# Side-chain swaps in a minibinder for acyl-CoA thioester hydrolase

The target is acyl-CoA thioester hydrolase: MSEGNSLNWDLPEPFIMPIEVGDEDTDRLGHANNVVYVRWLEEISWQHIESLGMTWELHEKTGKAMAITRTEIDYLASANAGDRLILGTWLTGFDGRFRSARQFQLIRESDGKTLVRAVSTHACVNMKSQRPSRMPAEFARILGDAMVPGGRGFDAAFDSTP

The starting binder is: SEDTEELEFLDPFQRNVEAGKTTDQELKNLAAFIMLNLPFMPLAEAQETLRVLKKLLPKMSPEAKKVYRAMIKEVKKRIEKAKREQQ

This is the structural model for those sequences.
Amino acid sequence: MSEGNSLNWDLPEPFIMPIEVGDEDTDRLGHANNVVYVRWLEEISWQHIESLGMTWELHEKTGKAMAITRTEIDYLASANAGDRLILGTWLTGFDGRFRSARQFQLIRESDGKTLVRAVSTHACVNMKSQRPSRMPAEFARILGDAMVPGGRGFDAAFDSTP
Amino acid sequence: SEDTEELEFLDPFQRNVEAGKTTDQELKNLAAFIMLNLPFMPLAEAQETLRVLKKLLPKMSPEAKKVYRAMIKEVKKRIEKAKREQQ
């Protein structure tokens, strides 16, 4: 009944990750602390790219990874111990060679309320040198094919482009 | 060029800009990438980057020139910082 297809997502067809808020995620008042939301954003991001074929093996083969360069999080309402949440994400920005952007929405299943909206940008890095680097062709193909139109790209999400 | 990744991103853009084949958006994407790389550049890389950017600047649209002039100021600051790091 209250699964992901009945929720009011900002964009179509999100990649989703269900979350059950446990006591370990909350403070003594039962509110999820802010660091837990960041952990969830990172978890779904890895799950999403892995589902698209950007496996750890591919990272090792190419020596490249997509590293976060900026995150913007709007905390709209608190999650509480015992809440069942659904986190959704979309790839919404792709510059063809160097960077990607993604959008997130966290919804509480019981009432359909959006608790968090977030966006992030990533740059390809060489894992050995830690320097920004050109995407391998495999990364560019996977990220480009997975783009969702209509979302927030680089200019819409962040004022970081020169 | 097919040299190290650190500077090889410049060769295709240099050729394309000189041939008139580069859009303003592509130049903007390159500028963002150069800015991300800048703190990692040793003196020689930053100096070569400056040289190439100055050579390409006259061939750019007015909008791209504005972006690249601002970036050139940051490359010059990196050069001065890198000189101090070598001491």

All structures and outcomes here are computed predictions, and none comes from an experiment.

## Round 1: Phe13 to Gln, Leu36 to Tyr, Met41 to Trp

The binder's Phe13 rests against target Arg97 and Phe98, its Leu36 meets target Pro132, and its loop residue Met41 grazes target Arg131. What does swapping all three do?

Predicted binding is reduced, so the starting binder remains the working design. No reliable pose emerges; lost aromatic packing or added bulk could be responsible.

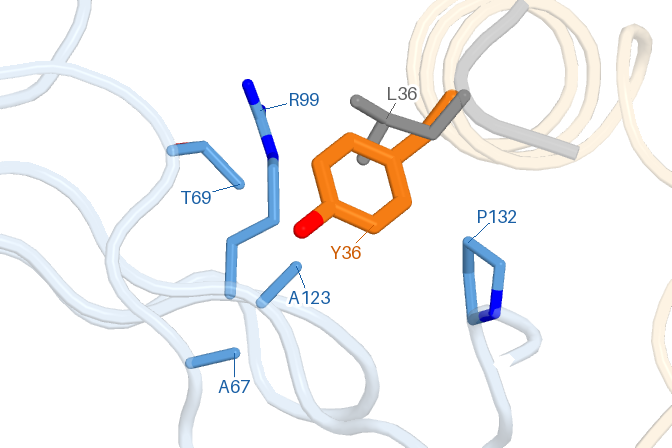
Leu36 to Tyr on the starting pose near target Arg99 and Pro132, with the old side chain gray, the new orange and target residues blue. In every panel, a dashed line is a polar contact in that particular model; a bond that most other predictions lack is treated as absent in the text.

## Round 2: Phe9 to Asn, Phe13 to Tyr, Phe33 to Tyr

On helix 1, Phe9 brushes target Arg134; on helix 2, Phe33 lies against target Phe98, Pro132 and Ser133. Can they and Phe13 become more polar?

The predicted effect is negative. The binder cannot be placed reliably, perhaps because polar groups are costly to bury.

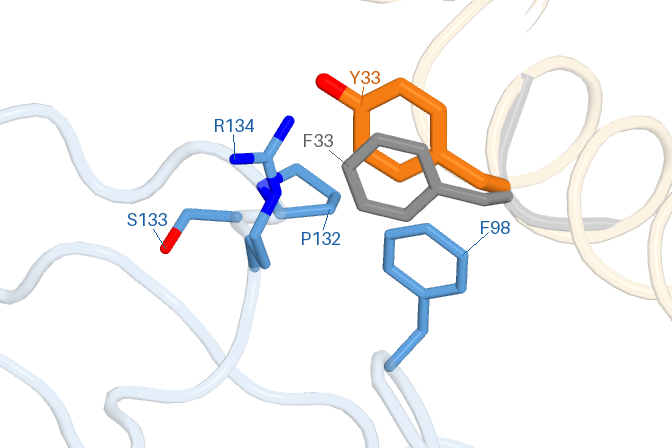
Phe33 to Tyr on the starting pose, near target Phe98 and Pro132.

## Round 3: Phe13 to Tyr, Leu30 to Phe, Phe33 to Tyr

What if the same tyrosines accompany a swap at Leu30, a helix 2 residue without lasting target contact?

This set is predicted to impair binding, and its pose is uncertain. The recurring tyrosines are suspects, though neither is tested alone.

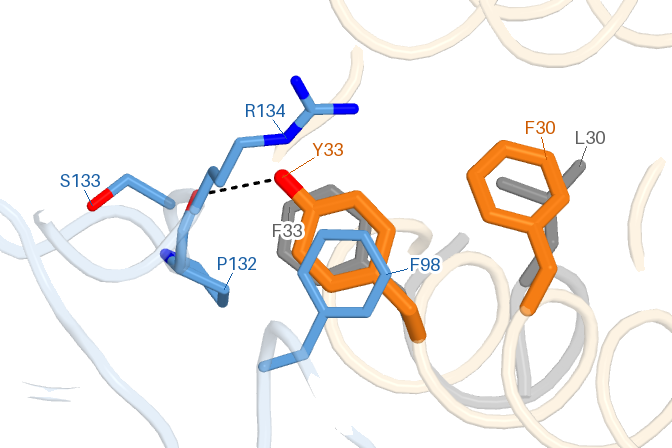
Phe33 to Tyr and Leu30 to Phe, with target Phe98 and Pro132.

## Round 4: Ala31 to Leu, Leu36 to Gly, Phe40 to Leu

Along helix 2, Ala31 has no stable partner, Leu36 touches target Pro132, and Phe40 covers target Arg131 and Pro132. How does redistributing their bulk fare?

Predicted binding is reduced, with no dependable pose. Smaller side chains may uncover the proline, and glycine can loosen a helix.

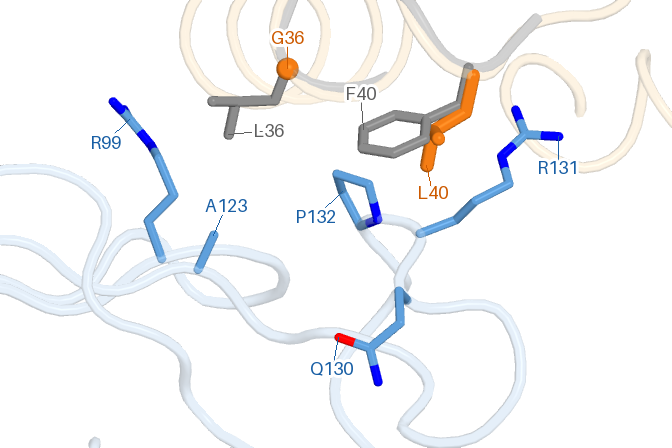
Phe40 to Leu and Leu36 to Gly on the starting pose, near target Pro132.

## Round 5: Glu5 to Leu, Phe33 to Gln, Met35 to Ile

Glu5 on helix 1 forms a salt bridge with target Lys64, and Met35 on helix 2 meets target Pro162. What happens when they change alongside Phe33?

The predicted effect is negative, and placement is unresolved. Losing a charge pair or an aromatic ring could explain it.

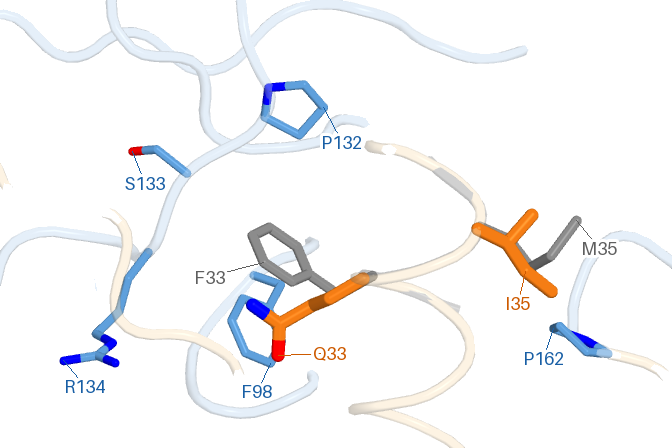
Phe33 to Gln and Met35 to Ile on the starting pose, with target Phe98 and Pro162.

## Round 6: Asn29 to Glu, Ala31 to Phe, Val67 to Trp

Asn29 on helix 2 touches target Asp95, and Val67 on helix 4 touches target Pro162. What comes of enlarging both, plus Ala31?

The swaps are predicted to impair binding. Without a trustworthy pose, crowding is only a guess.

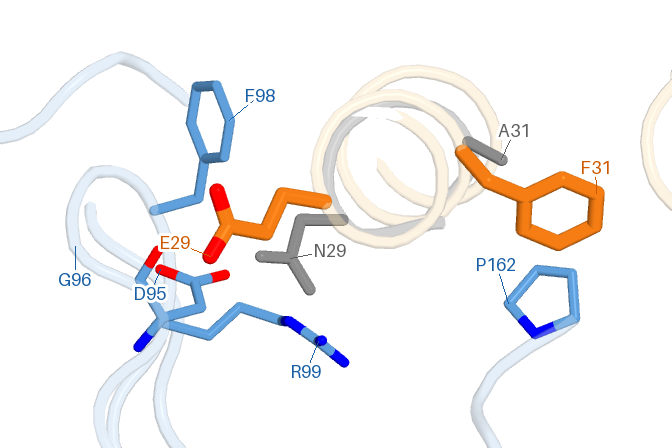
Asn29 to Glu and Ala31 to Phe on the starting pose, with target Asp95 and Pro162.

## Round 7: Phe9 to Tyr, Lys28 to Leu, Phe33 to Gln

Lys28 on helix 2 lacks a steady partner. How does swapping it fare alongside Phe9, near target Arg134, and Phe33, against target Phe98?

Predicted binding is reduced and no clear pose forms. Glutamine probably replaces the broad nonpolar face of Phe33 poorly.

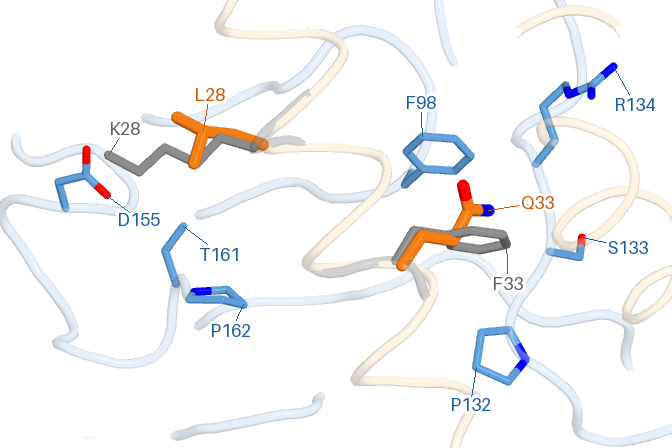
Phe33 to Gln and Lys28 to Leu on the starting pose, with target Phe98 and Thr161.

## Round 8: Phe33 to Gln, Leu36 to Trp, Asn37 to Trp

All three helix 2 residues touch target Pro132, and Asn37 hydrogen-bonds to that proline's backbone and to target Arg131. What does rebuilding this cluster do?

The predicted effect is negative, leaving the pose in doubt. Tryptophan cannot reproduce asparagine's amide bonding, and two may overfill the site.

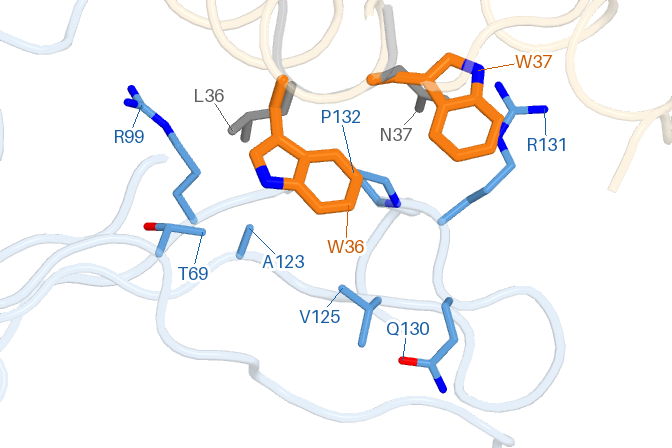
Leu36 to Trp and Asn37 to Trp on the starting pose, near target Arg131 and Pro132.

## Round 9: Phe9 to Glu

Phe9 only skims target Arg134. What does an acid here do alone?

It is predicted to impair binding. No reliable pose shows why; in this sequence, the ring may provide support that a charge cannot.

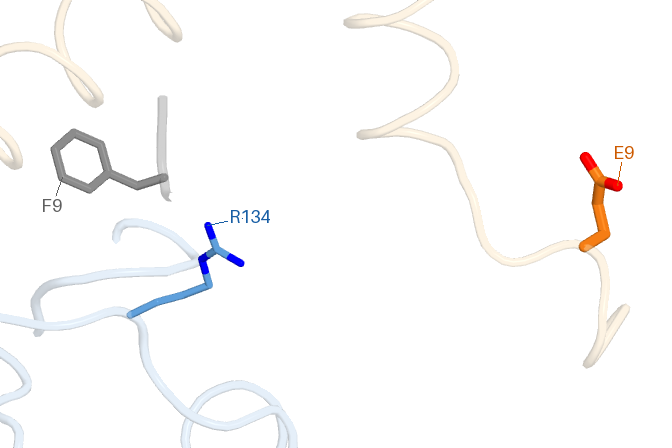
Phe9 to Glu on the starting pose, beside target Arg134.

## Round 10: Glu6 to Phe, Pro12 to Glu, Leu30 to Phe

On helix 1, Glu6 leans on target Arg131 and Pro12 grazes target Arg134. What follows when they change with the partnerless Leu30?

Predicted binding is greatly improved, and this becomes the working design. Glu12 forms a salt bridge with target Arg134, while Phe6 and Phe30 brush target Arg131 and Phe98, respectively. Elsewhere, Phe9 settles against target Arg134, Lys28 meets target Phe158, and Asn29 hydrogen-bonds to the target's Asp95 backbone, although Phe13 leaves target Arg97 and Val67 leaves target Pro162. Replacing proline may steady the helix while adding a charge pair, but no swap is isolated.

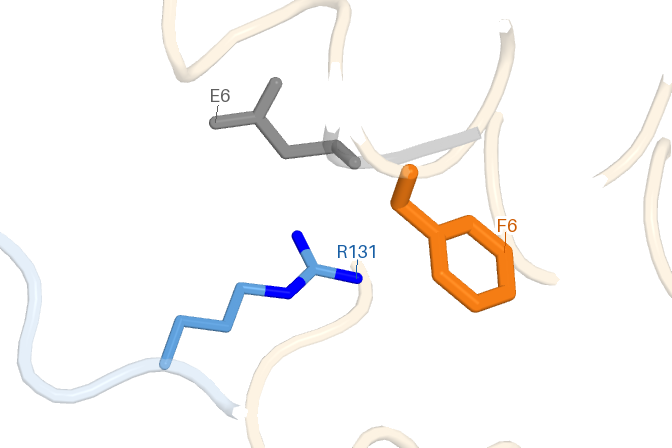
Glu6 to Phe, beside target Arg131.

## Round 11: Ala64 to Phe

Ala64 on helix 4 makes no lasting target contact. What does a ring bring?

Predicted binding is reduced. Phe64 finds no partner, and Val67 loses the working design's contact with target Phe158, suggesting that the bulk shifts helix 4. New polar links to target Ser129 and Arg97 apparently cannot compensate.

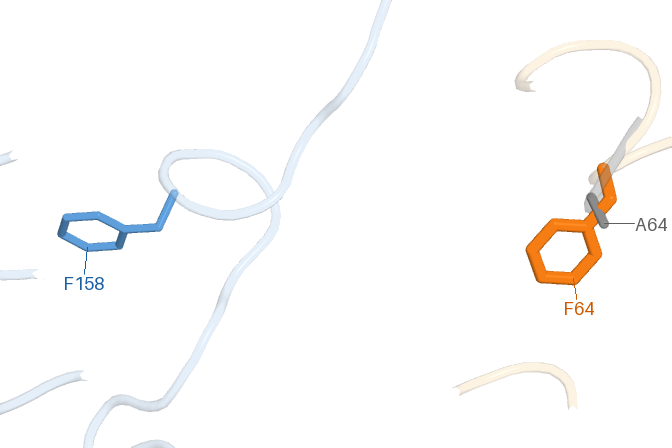
Ala64 to Phe, with target Phe158.

## Round 12: Phe9 to Tyr, Glu12 to Gln, Glu45 to Arg

Phe9 now contacts target Arg97, Phe98 and Arg134. Glu12 pairs with target Arg134, and Glu45 on helix 3 with target Arg131. How do these swaps fare?

The predicted effect is strongly negative, with no dependable pose. Both salt bridges are presumably lost, and Arg45 may repel target Arg131.

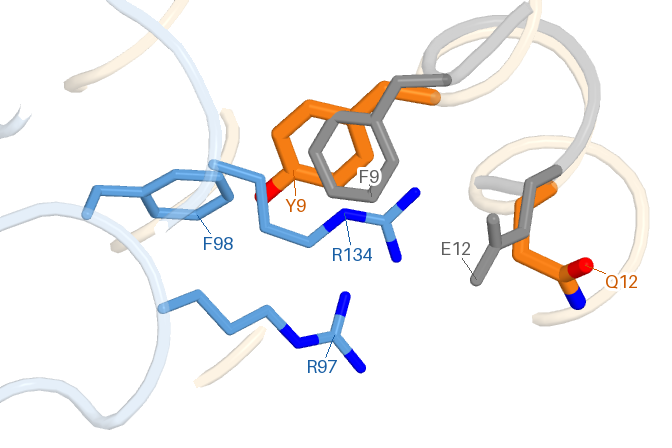
Phe9 to Tyr and Glu12 to Gln on the working design's pose, near target Arg97 and Arg134.

## Round 13: Met71 to Val

Met71 on helix 4 has no persistent target contact. Does shortening it matter?

The swap is predicted to improve binding and is kept. Val71 also lacks a partner, so the effect is probably indirect. Glu5 gains hydrogen bonds to target Asn126 and Ser133, and Phe9 trades target Phe98 for Ser133, while Lys28 and Asn29 lose some packing.

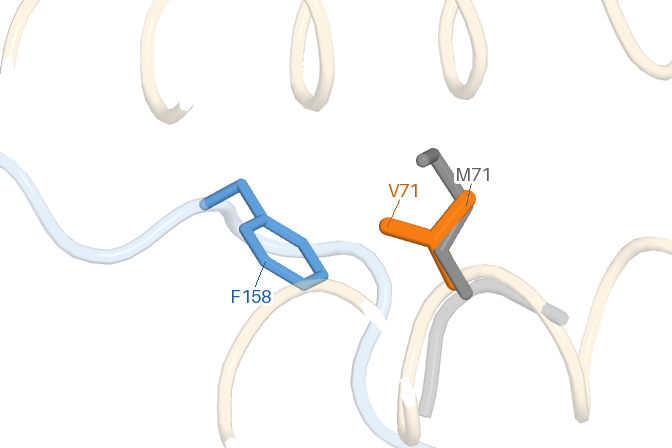
Met71 to Val, with target Phe158.

## Round 14: Phe9 to Glu, Asn29 to Asp, Ala70 to Lys

Phe9 rests on target Ser133 and Arg134, Asn29 bonds to the target's Asp95 backbone, and Ala70 on helix 4 has no partner. What does charging all three do?

Predicted binding is improved, and all three join the working design. Glu9 forms a salt bridge with target Arg134, Asp29 sits near like-charged target Asp95, and Lys70 stays unengaged. Asn37 regains its bond to the target's Pro132 backbone and Phe40 reaches target Gln130, while Glu5 releases target Ser133. Since Glu9 alone fares worse in the starting binder, its value seems to depend on context.

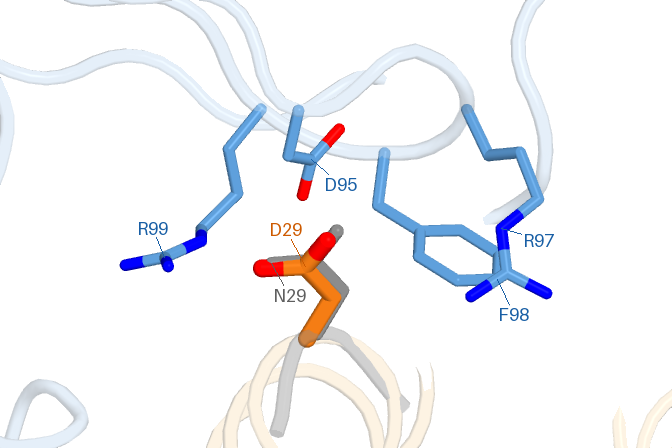
Asn29 to Asp, near target Asp95 and Arg97.

## Round 15: Leu38 to Phe, Pro39 to Ile, Phe40 to Val

Phe40 spans target Gln130, Arg131 and Pro132, while its two helix 2 neighbors lack steady contacts. What does replacing this stretch do?

The predicted effect is negative. Only Val40 of the three touches the target, at Arg131, and Asn37 loses its backbone bond. Valine is probably too short to cover the loop.

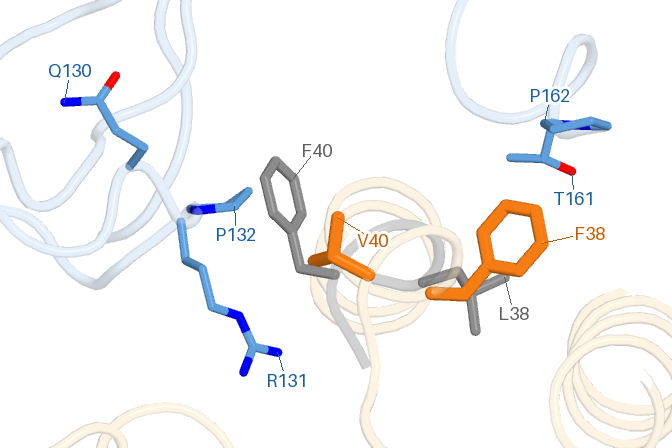
Phe40 to Val and Leu38 to Phe, with target Arg131 and Pro162.

## Round 16: Glu2 to His, Phe33 to Trp, Leu36 to Arg

Glu2 on helix 1 grazes target Asn126 and Ser129, Phe33 holds its patch around target Phe98, and Leu36 meets target Arg99 and Pro132. How do larger residues fare?

Predicted binding is sharply reduced. His2 has no partner, Trp33 misses target Pro132, and Asn37 loses its backbone bond. Arg36 sits near target Arg99, making repulsion a likely contributor.

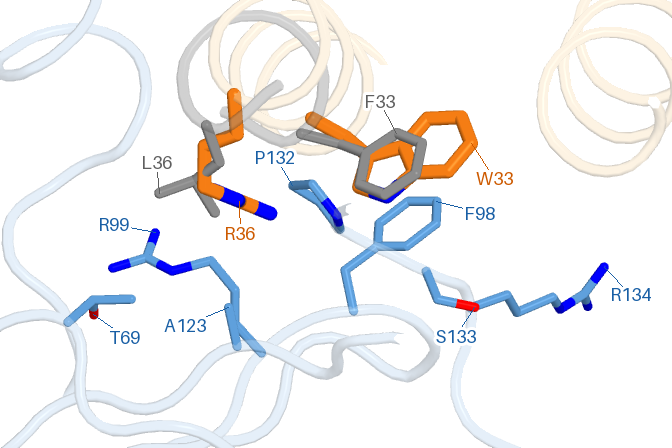
Leu36 to Arg and Phe33 to Trp, near target Phe98, Arg99 and Pro132.

## Round 17: Phe40 to Leu, Glu45 to Ile, Val67 to Arg

Phe40 and Glu45 both engage target Arg131, and Val67 touches target Phe158. What happens when all three change?

They are predicted to impair binding severely. Leu40 and Ile45 disengage, and Asn37 loses its hydrogen bonds. New contacts, including Arg67 with target Pro162 and Asp3 with target Arg131, apparently cannot replace that grip.

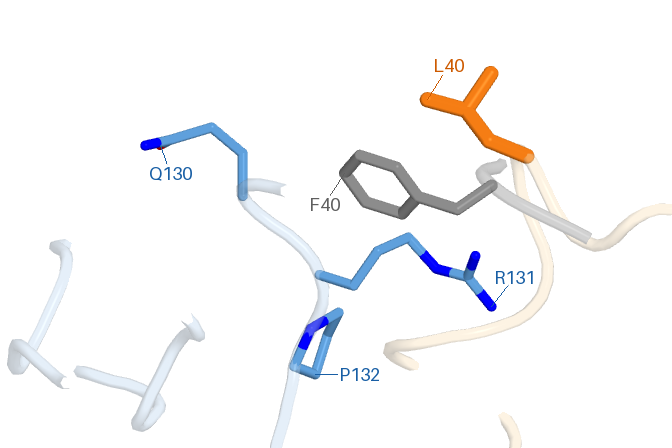
Phe40 to Leu, with target Gln130, Arg131 and Pro132.

## Round 18: Phe6 to His, Asn37 to Thr, Val71 to Leu

Phe6 skims target Arg131, Asn37 bonds to target Arg131 and Pro132, and Val71 has no partner. What do these swaps change?

Predicted binding is reduced. His6 and Leu71 behave like their predecessors, but Thr37 only brushes the loop, probably lacking the reach for those hydrogen bonds. Glu5 also loses target Asn126.

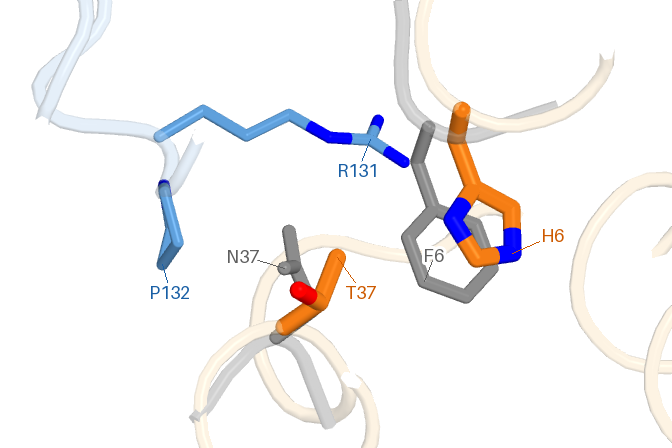
Asn37 to Thr and Phe6 to His, near target Arg131 and Pro132.

## What this target wants from a binder

The best design, from round 14, has greatly improved predicted binding over the start. It carries Phe6, Glu9, Glu12, Asp29, Phe30, Lys70 and Val71: SEDTEFLEELDEFQRNVEAGKTTDQELKDFAAFIMLNLPFMPLAEAQETLRVLKKLLPKMSPEAKKVYRKVIKEVKKRIEKAKREQQ

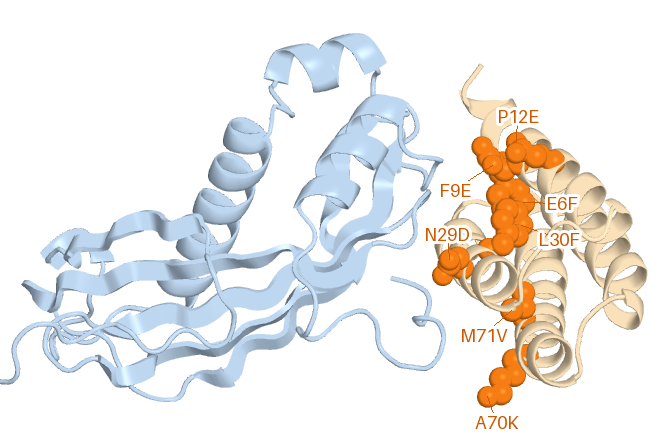
The final complex, with the target pale blue, the binder pale orange and changed side chains as orange spheres.

The predictions favor a nonpolar helix 2 face, with Phe30, Phe33, Leu36 and Phe40 covering the target's Phe98 and Pro132 region, and an amide at binder position 37 bonding to target Arg131 and the Pro132 backbone. They also favor acids around this core: Glu5 for target Lys64, Glu45 for target Arg131, and Glu12 for target Arg134, joined by Glu9 in the later sequence. Away from the interface, small side chains suit binder positions 64 and 71.

They disfavor positive charges facing the target's arginines, polar or larger replacements for Phe33, and smaller residues at binder positions 37 and 40. Most of these preferences are inferred from combined swaps, so individual contributions remain uncertain.